# Designing an antibody Fv against a Shimazuella alba EthD domain protein

The starting design is an antibody Fv that sits against a mostly helical patch of an EthD domain-containing protein from Shimazuella alba. All structures and outcomes here are computer predictions, untested by experiment.

Target sequence: MIKSVIIYKNVENSDAFKQFYLHEILPRVKNITGIIGINITNILQQIREDVIPSIRGVQFIIELYFESEQTMNEVAHTFECQELMTIMKNEAPGEVTSLLGRQNTYTNSRQKFLYAPRWDNE

Starting design: VH: QVQLVESGGGVVQPGRSLRLSCAASGFTFSKYHMHWVRQAPGKGLEWVALIFYIDGNTYYSDSVKGRFTISRDNSKNTLYLQLKSLRPDDTAVYYCVGFRLRYNERYFEHWGQGTLVTVSS VL: DIQMTQSPSSLSASIGDRVTITCRASRHVNIYVNWYQHKPGRAPKLLIYEASNLQAGVPSRFSGSGSGTDFTFTISSLQPEDFATYYCQQRYYIPFAFGGGTKVDIK

Numbering runs sequentially along each chain. Binder residues carry VH or VL, and all others belong to the target.

Target Phe79 is surrounded by VH His33, Leu50, Phe52, Phe99 and Leu101, together with VL Ile94 and Phe96. CDR-H2 lies along the helix from Gln82 to Asn90, while VL reaches Asn31, Thr33 and the stretch from His77 to Glu80. Each variant is built on, and compared with, the baseline: the best design so far.

## 1. VH Phe52Tyr + VH Ile54Phe

Will these CDR-H2 mutations let the binder engage the target more strongly?

Result: No, less strongly, by prediction. In the baseline, VH Phe52 rests against Phe79, Gln82, Glu83 and Thr86, and VH Ile54 against Thr86, Ile87 and Asn90. The variant cannot be placed reliably. Both side chains grow and may crowd the helix, but their effects cannot be separated here.

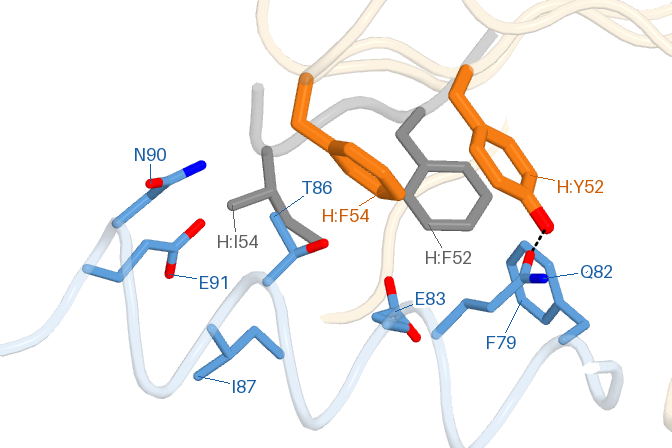
VH Phe52Tyr + VH Ile54Phe near Phe79, Thr86 and Asn90, with old side chains gray, new ones orange and target residues blue. In every panel, a dashed line is a polar contact in that particular model; the text goes by what most predictions agree on, which may be fewer bonds.

## 2. VL Arg27His + VL Arg91Val

Would this pair help or hurt the interaction with the target?

Result: Hurt, the prediction says. VL position 27, in CDR-L1, has no lasting target contact either way. In CDR-L3, VL Arg91 forms a salt bridge with Glu80, whereas valine only grazes Phe79. VL Tyr32 gains a hydrogen bond to Glu80, but bonds to the backbones of Asn31 and His77 disappear. VL Arg91Val is the likelier cause, though it is not isolated.

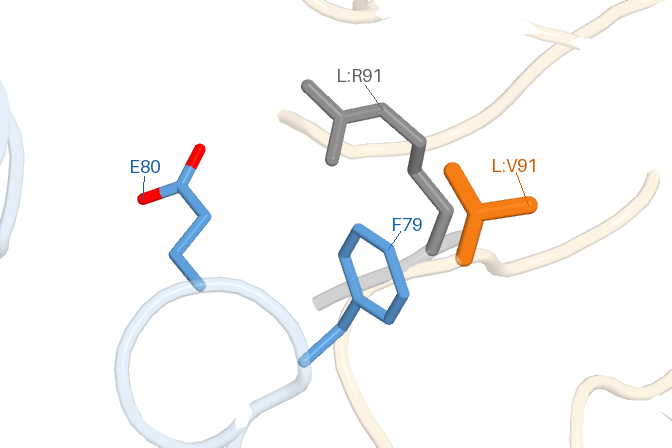
VL Arg91Val beside Phe79 and Glu80.

## 3. VH His33Leu + VL Tyr92Asp

Is predicted binding better after these mutations, or not?

Result: Not. It is far worse, with no dependable binding arrangement. VH His33, in CDR-H1, touches Phe79 and hydrogen-bonds to Glu83, a bond leucine cannot make. VL Tyr92, in CDR-L3, lies against Thr78 and bonds backbone to backbone with Phe79. Aspartate removes its ring and brings negative charge near Glu80. Either change could be responsible.

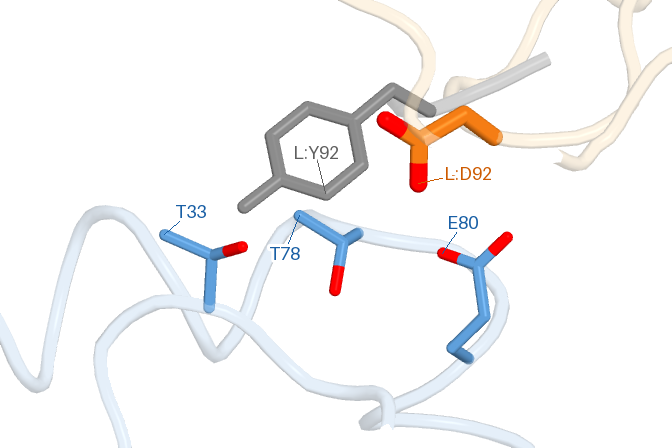
VL Tyr92Asp near Thr33, Thr78 and Glu80.

## 4. VH Phe52Tyr

This mutation alone: keep or toss, binding-wise?

Result: Toss; predicted binding worsens greatly. The phenyl ring fits among Phe79, Gln82, Glu83 and Thr86, but with tyrosine the complex becomes uncertain. The added hydroxyl may lack room or a bonding partner. The contacts do not explain why the loss is milder alongside VH Ile54Phe.

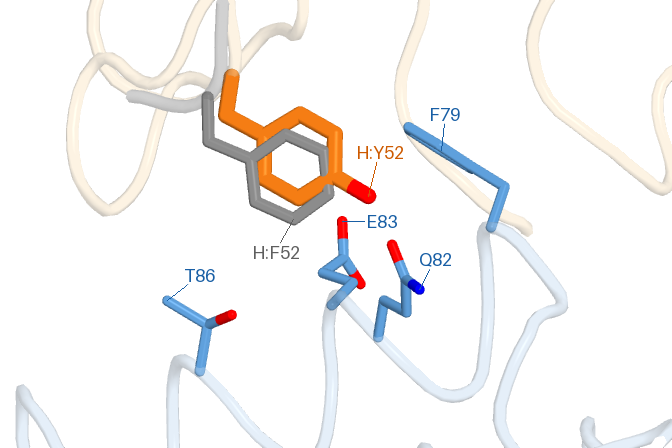
VH Phe52Tyr among Phe79, Gln82, Glu83 and Thr86.

## 5. VL Ile94Phe

Will this CDR-L3 mutation let the binder engage the target more strongly?

Result: Yes, more strongly, as modelled. Isoleucine touches Phe79 and makes a backbone hydrogen bond with His77. Phenylalanine gives up that bond but lies against both Thr78 and Phe79. VH Asp55 gains a hydrogen bond to Asn90 and VL Arg91 meets Phe79, while VH Leu50 loosens from Phe79 and VH Ile54 from Thr86 and Ile87. The gain may come from the broader ring or from this resettling. This variant becomes the baseline.

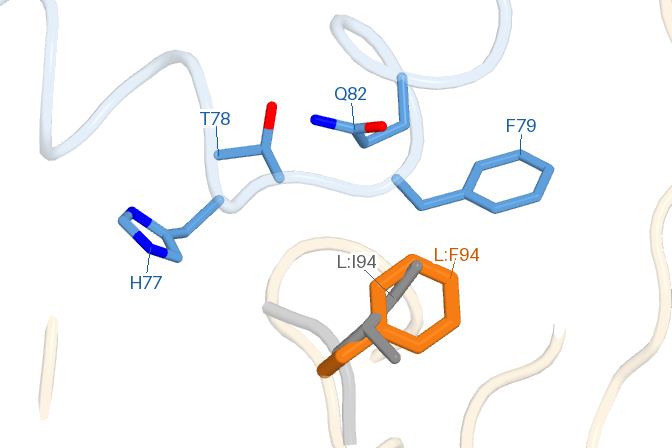
VL Ile94Phe near His77, Thr78 and Phe79.

## 6. VL Arg91Thr

Would this mutation help or hurt the interaction?

Result: Hurt, by prediction. Arginine leans on Phe79 and pairs with Glu80, whereas short, neutral threonine only brushes Phe79. Hydrogen bonds from VL Asn30 to the Asn31 backbone and VL Tyr92 to the Thr33 backbone also go. Arginine's reach and charge probably both suit this spot.

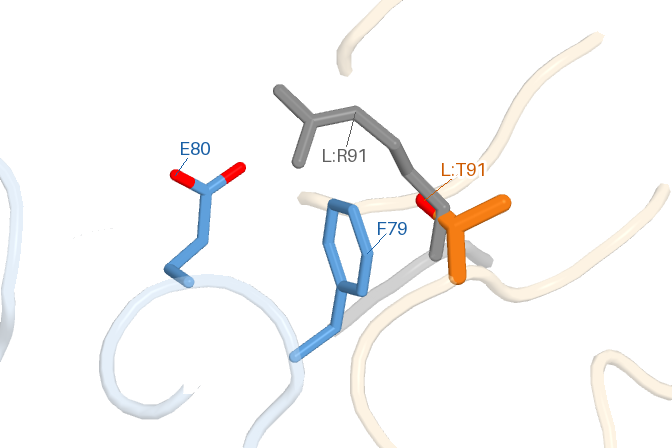
VL Arg91Thr beside Phe79 and Glu80.

## 7. VH Phe52Met + VH Arg102His

Is predicted binding better after this pair, or not?

Result: Not. It is worse. Methionine keeps the ring's contacts with Phe79, Gln82 and Glu83 but misses Thr86. In CDR-H3, VH Arg102 forms a salt bridge with Glu80, although it lies near the like-charged Arg28. Histidine loses the bridge and only skims Arg28 and Asn31. Any relief of repulsion apparently fails to offset the pair's losses.

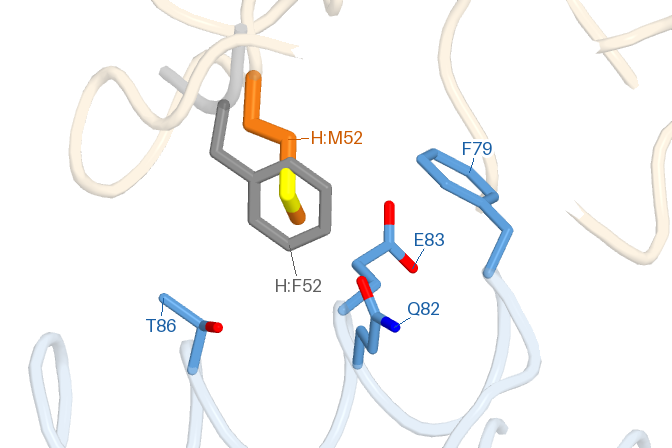
VH Phe52Met among Phe79, Gln82, Glu83 and Thr86.

## 8. VL Asn30Tyr

This CDR-L1 mutation: keep or toss, binding-wise?

Result: Toss; computed binding worsens. Asparagine hydrogen-bonds to Thr33 and the Asn31 backbone, while tyrosine makes only slight contact with Thr33. A compact amide seems to suit this helix end and loop better than a bulky ring.

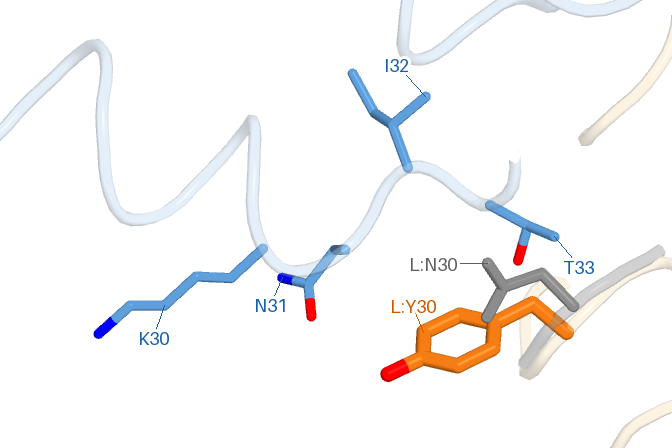
VL Asn30Tyr near Asn31, Ile32 and Thr33.

## 9. VH Leu50Arg + VH Phe52Met

Will these CDR-H2 mutations let the binder engage the target more strongly?

Result: No, far less strongly, by prediction. In the baseline, VH Leu50 lightly touches Phe79 and VH Phe52 spans Phe79 to Thr86. The variant has no trustworthy placement. Methionine still allows one in variant 7, so suspicion falls on burying arginine's charge beside Phe79, though that mutation is not tested alone.

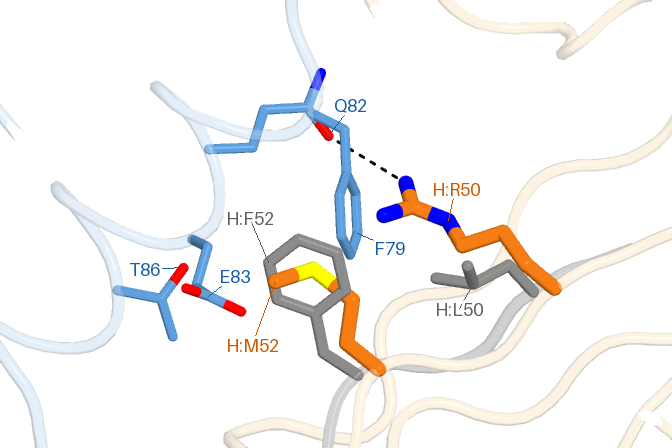
VH Leu50Arg + VH Phe52Met near Phe79, Gln82, Glu83 and Thr86.

## 10. VH Lys31Asn + VL Arg91Ile

Would this pair help or hurt the interaction?

Result: Hurt, and the predicted loss is large. VH Lys31, in CDR-H1, forms a salt bridge with target Glu91, whereas asparagine makes no stable contact. VL Ile91 cannot pair with Glu80 and hardly reaches Phe79. VH Ile54 regains Thr86 and Ile87, but hydrogen bonds to Glu91, Asn90 and Asn31 vanish. Removing positive charges from this acidic surface plausibly explains the decline.

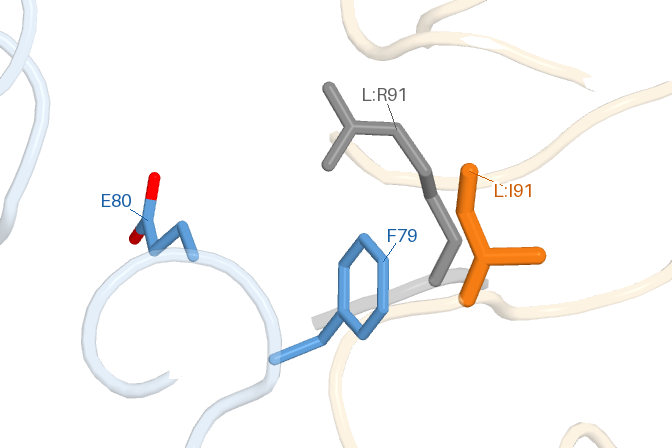
VL Arg91Ile beside Phe79 and Glu80.

## 11. VL Tyr93His + VL Phe96Arg

Is predicted binding better after these CDR-L3 mutations, or not?

Result: Not. It is much worse, and the binder's position is unresolved. In the baseline, VL Tyr93 covers Thr78 and VL Phe96 meets Phe79. A smaller ring at the first site or a charge at the second could each spoil this packing.

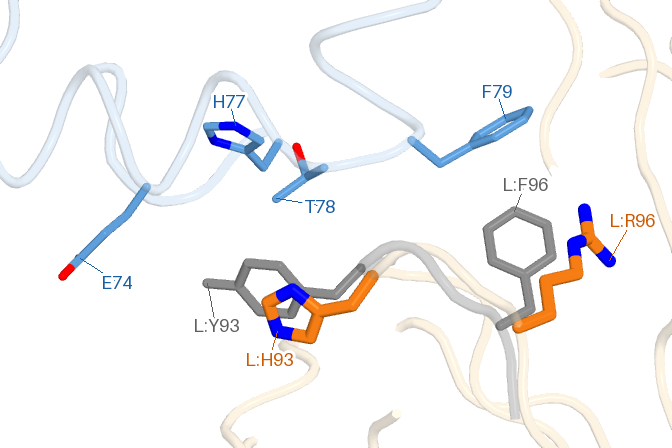
VL Tyr93His + VL Phe96Arg near His77, Thr78 and Phe79.

## 12. VH His33Ser

This CDR-H1 mutation: keep or toss, binding-wise?

Result: Toss; predicted binding worsens sharply, leaving no reliable complex. Histidine both presses against Phe79 and hydrogen-bonds to Glu83. Serine is polar but probably too short for either job. Leucine, which offers bulk without the bond, also accompanies a large loss in variant 3.

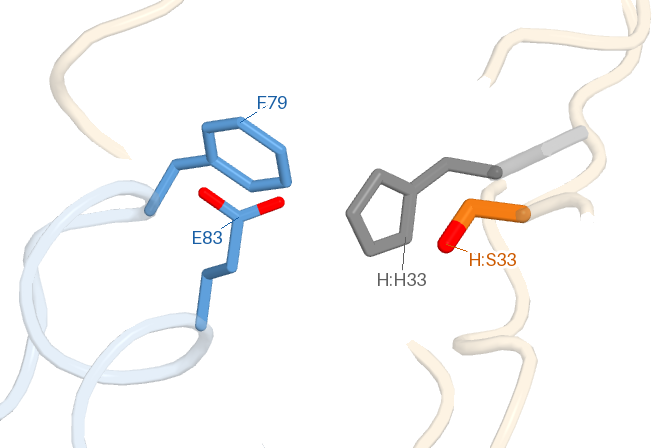
VH His33Ser beside Phe79 and Glu83.

## 13. VH Leu101Phe + VL Phe94Val

Will this pair let the binder engage the target more strongly?

Result: Yes, far more strongly, as modelled. In CDR-H3, VH Leu101 touches Phe79 and Glu83, whereas VH Phe101 makes a backbone hydrogen bond to Arg28. VL Val94 only grazes Phe79, giving up the ring's packing there and on Thr78. VH Arg100 gains a salt bridge with Glu91, VH Arg102 reaches Glu24 and VH Leu50 returns to Phe79. Meanwhile, VL Arg91 loses Phe79 and Glu80, and VH Phe52 loses Glu83. CDR-H3 appears to settle differently, but neither mutation can take sole credit. Both enter the baseline.

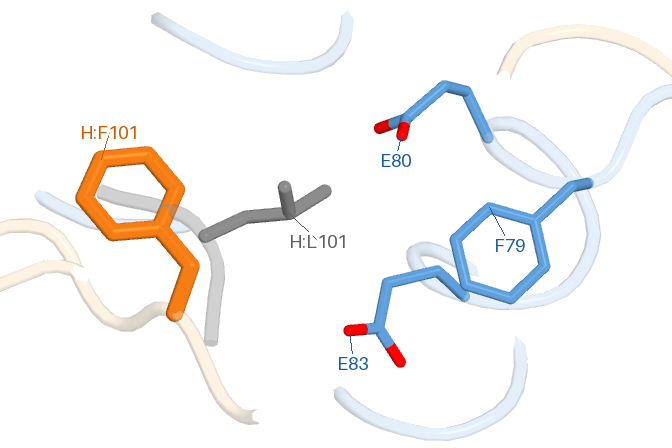
VH Leu101Phe near Phe79, Glu80 and Glu83.

## 14. VL Tyr93Lys

Would this CDR-L3 mutation help or hurt the interaction?

Result: Hurt, severely by prediction. Tyrosine lies against Thr78, and with lysine no clear placement emerges. A flexible, charged chain probably cannot replace the broad ring against this loop.

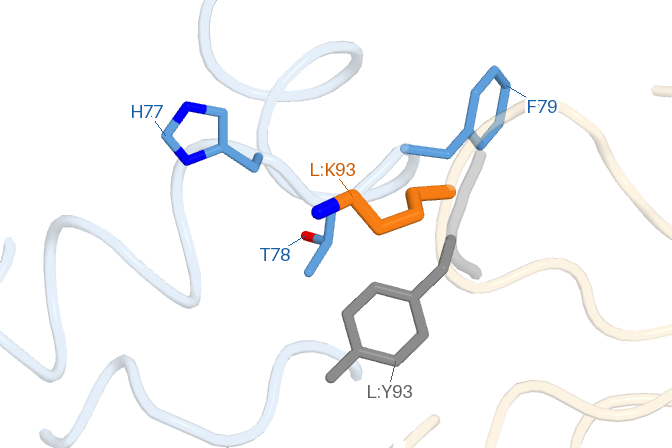
VL Tyr93Lys near His77, Thr78 and Phe79.

## What this target wants

The best design is variant 13, which differs from the start by VH Leu101Phe + VL Ile94Val. It is predicted to bind far better, with a confidently modelled interface.

Final design: VH: QVQLVESGGGVVQPGRSLRLSCAASGFTFSKYHMHWVRQAPGKGLEWVALIFYIDGNTYYSDSVKGRFTISRDNSKNTLYLQLKSLRPDDTAVYYCVGFRFRYNERYFEHWGQGTLVTVSS VL: DIQMTQSPSSLSASIGDRVTITCRASRHVNIYVNWYQHKPGRAPKLLIYEASNLQAGVPSRFSGSGSGTDFTFTISSLQPEDFATYYCQQRYYVPFAFGGGTKVDIK

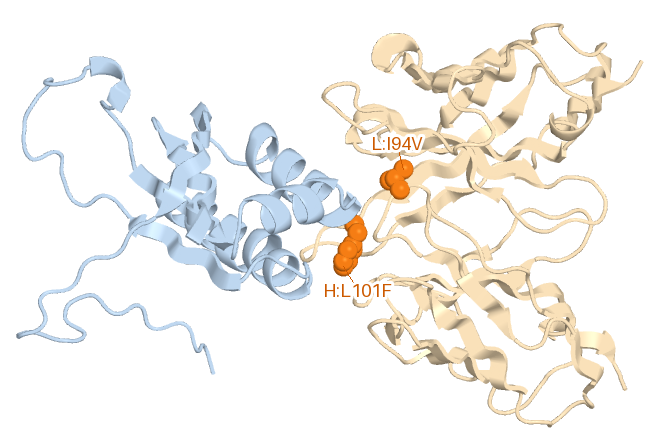
The final complex, with the target pale blue, the binder pale orange and side chains that differ from the start as orange spheres.

The predictions favor a largely nonpolar enclosure for Phe79, built from VH Leu50, Phe52 and Phe99 and VL Phe96, with VH His33 also bonding to Glu83. They favor the rings of VL Tyr92 and Tyr93 against Thr78, and the small amide of VL Asn30 at Asn31 and Thr33.

Positive side chains appear to suit the acidic residues: in the final model, VH Arg100 pairs with Glu91, and VH Arg102 with Glu83 and Glu91. Every replacement of VL Arg91 fares worse, although the best design keeps that arginine without its salt bridge. The favored combination of VH Phe101 and VL Val94 comes with CDR-H3 backbone bonds to Glu24 and Arg28.

On single mutations, the predictions argue against tyrosine at VH 52 or VL 30, serine at VH 33, threonine at VL 91 and lysine at VL 93. Paired mutations also suggest keeping charge out of VH 50 and VL 96, beside Phe79.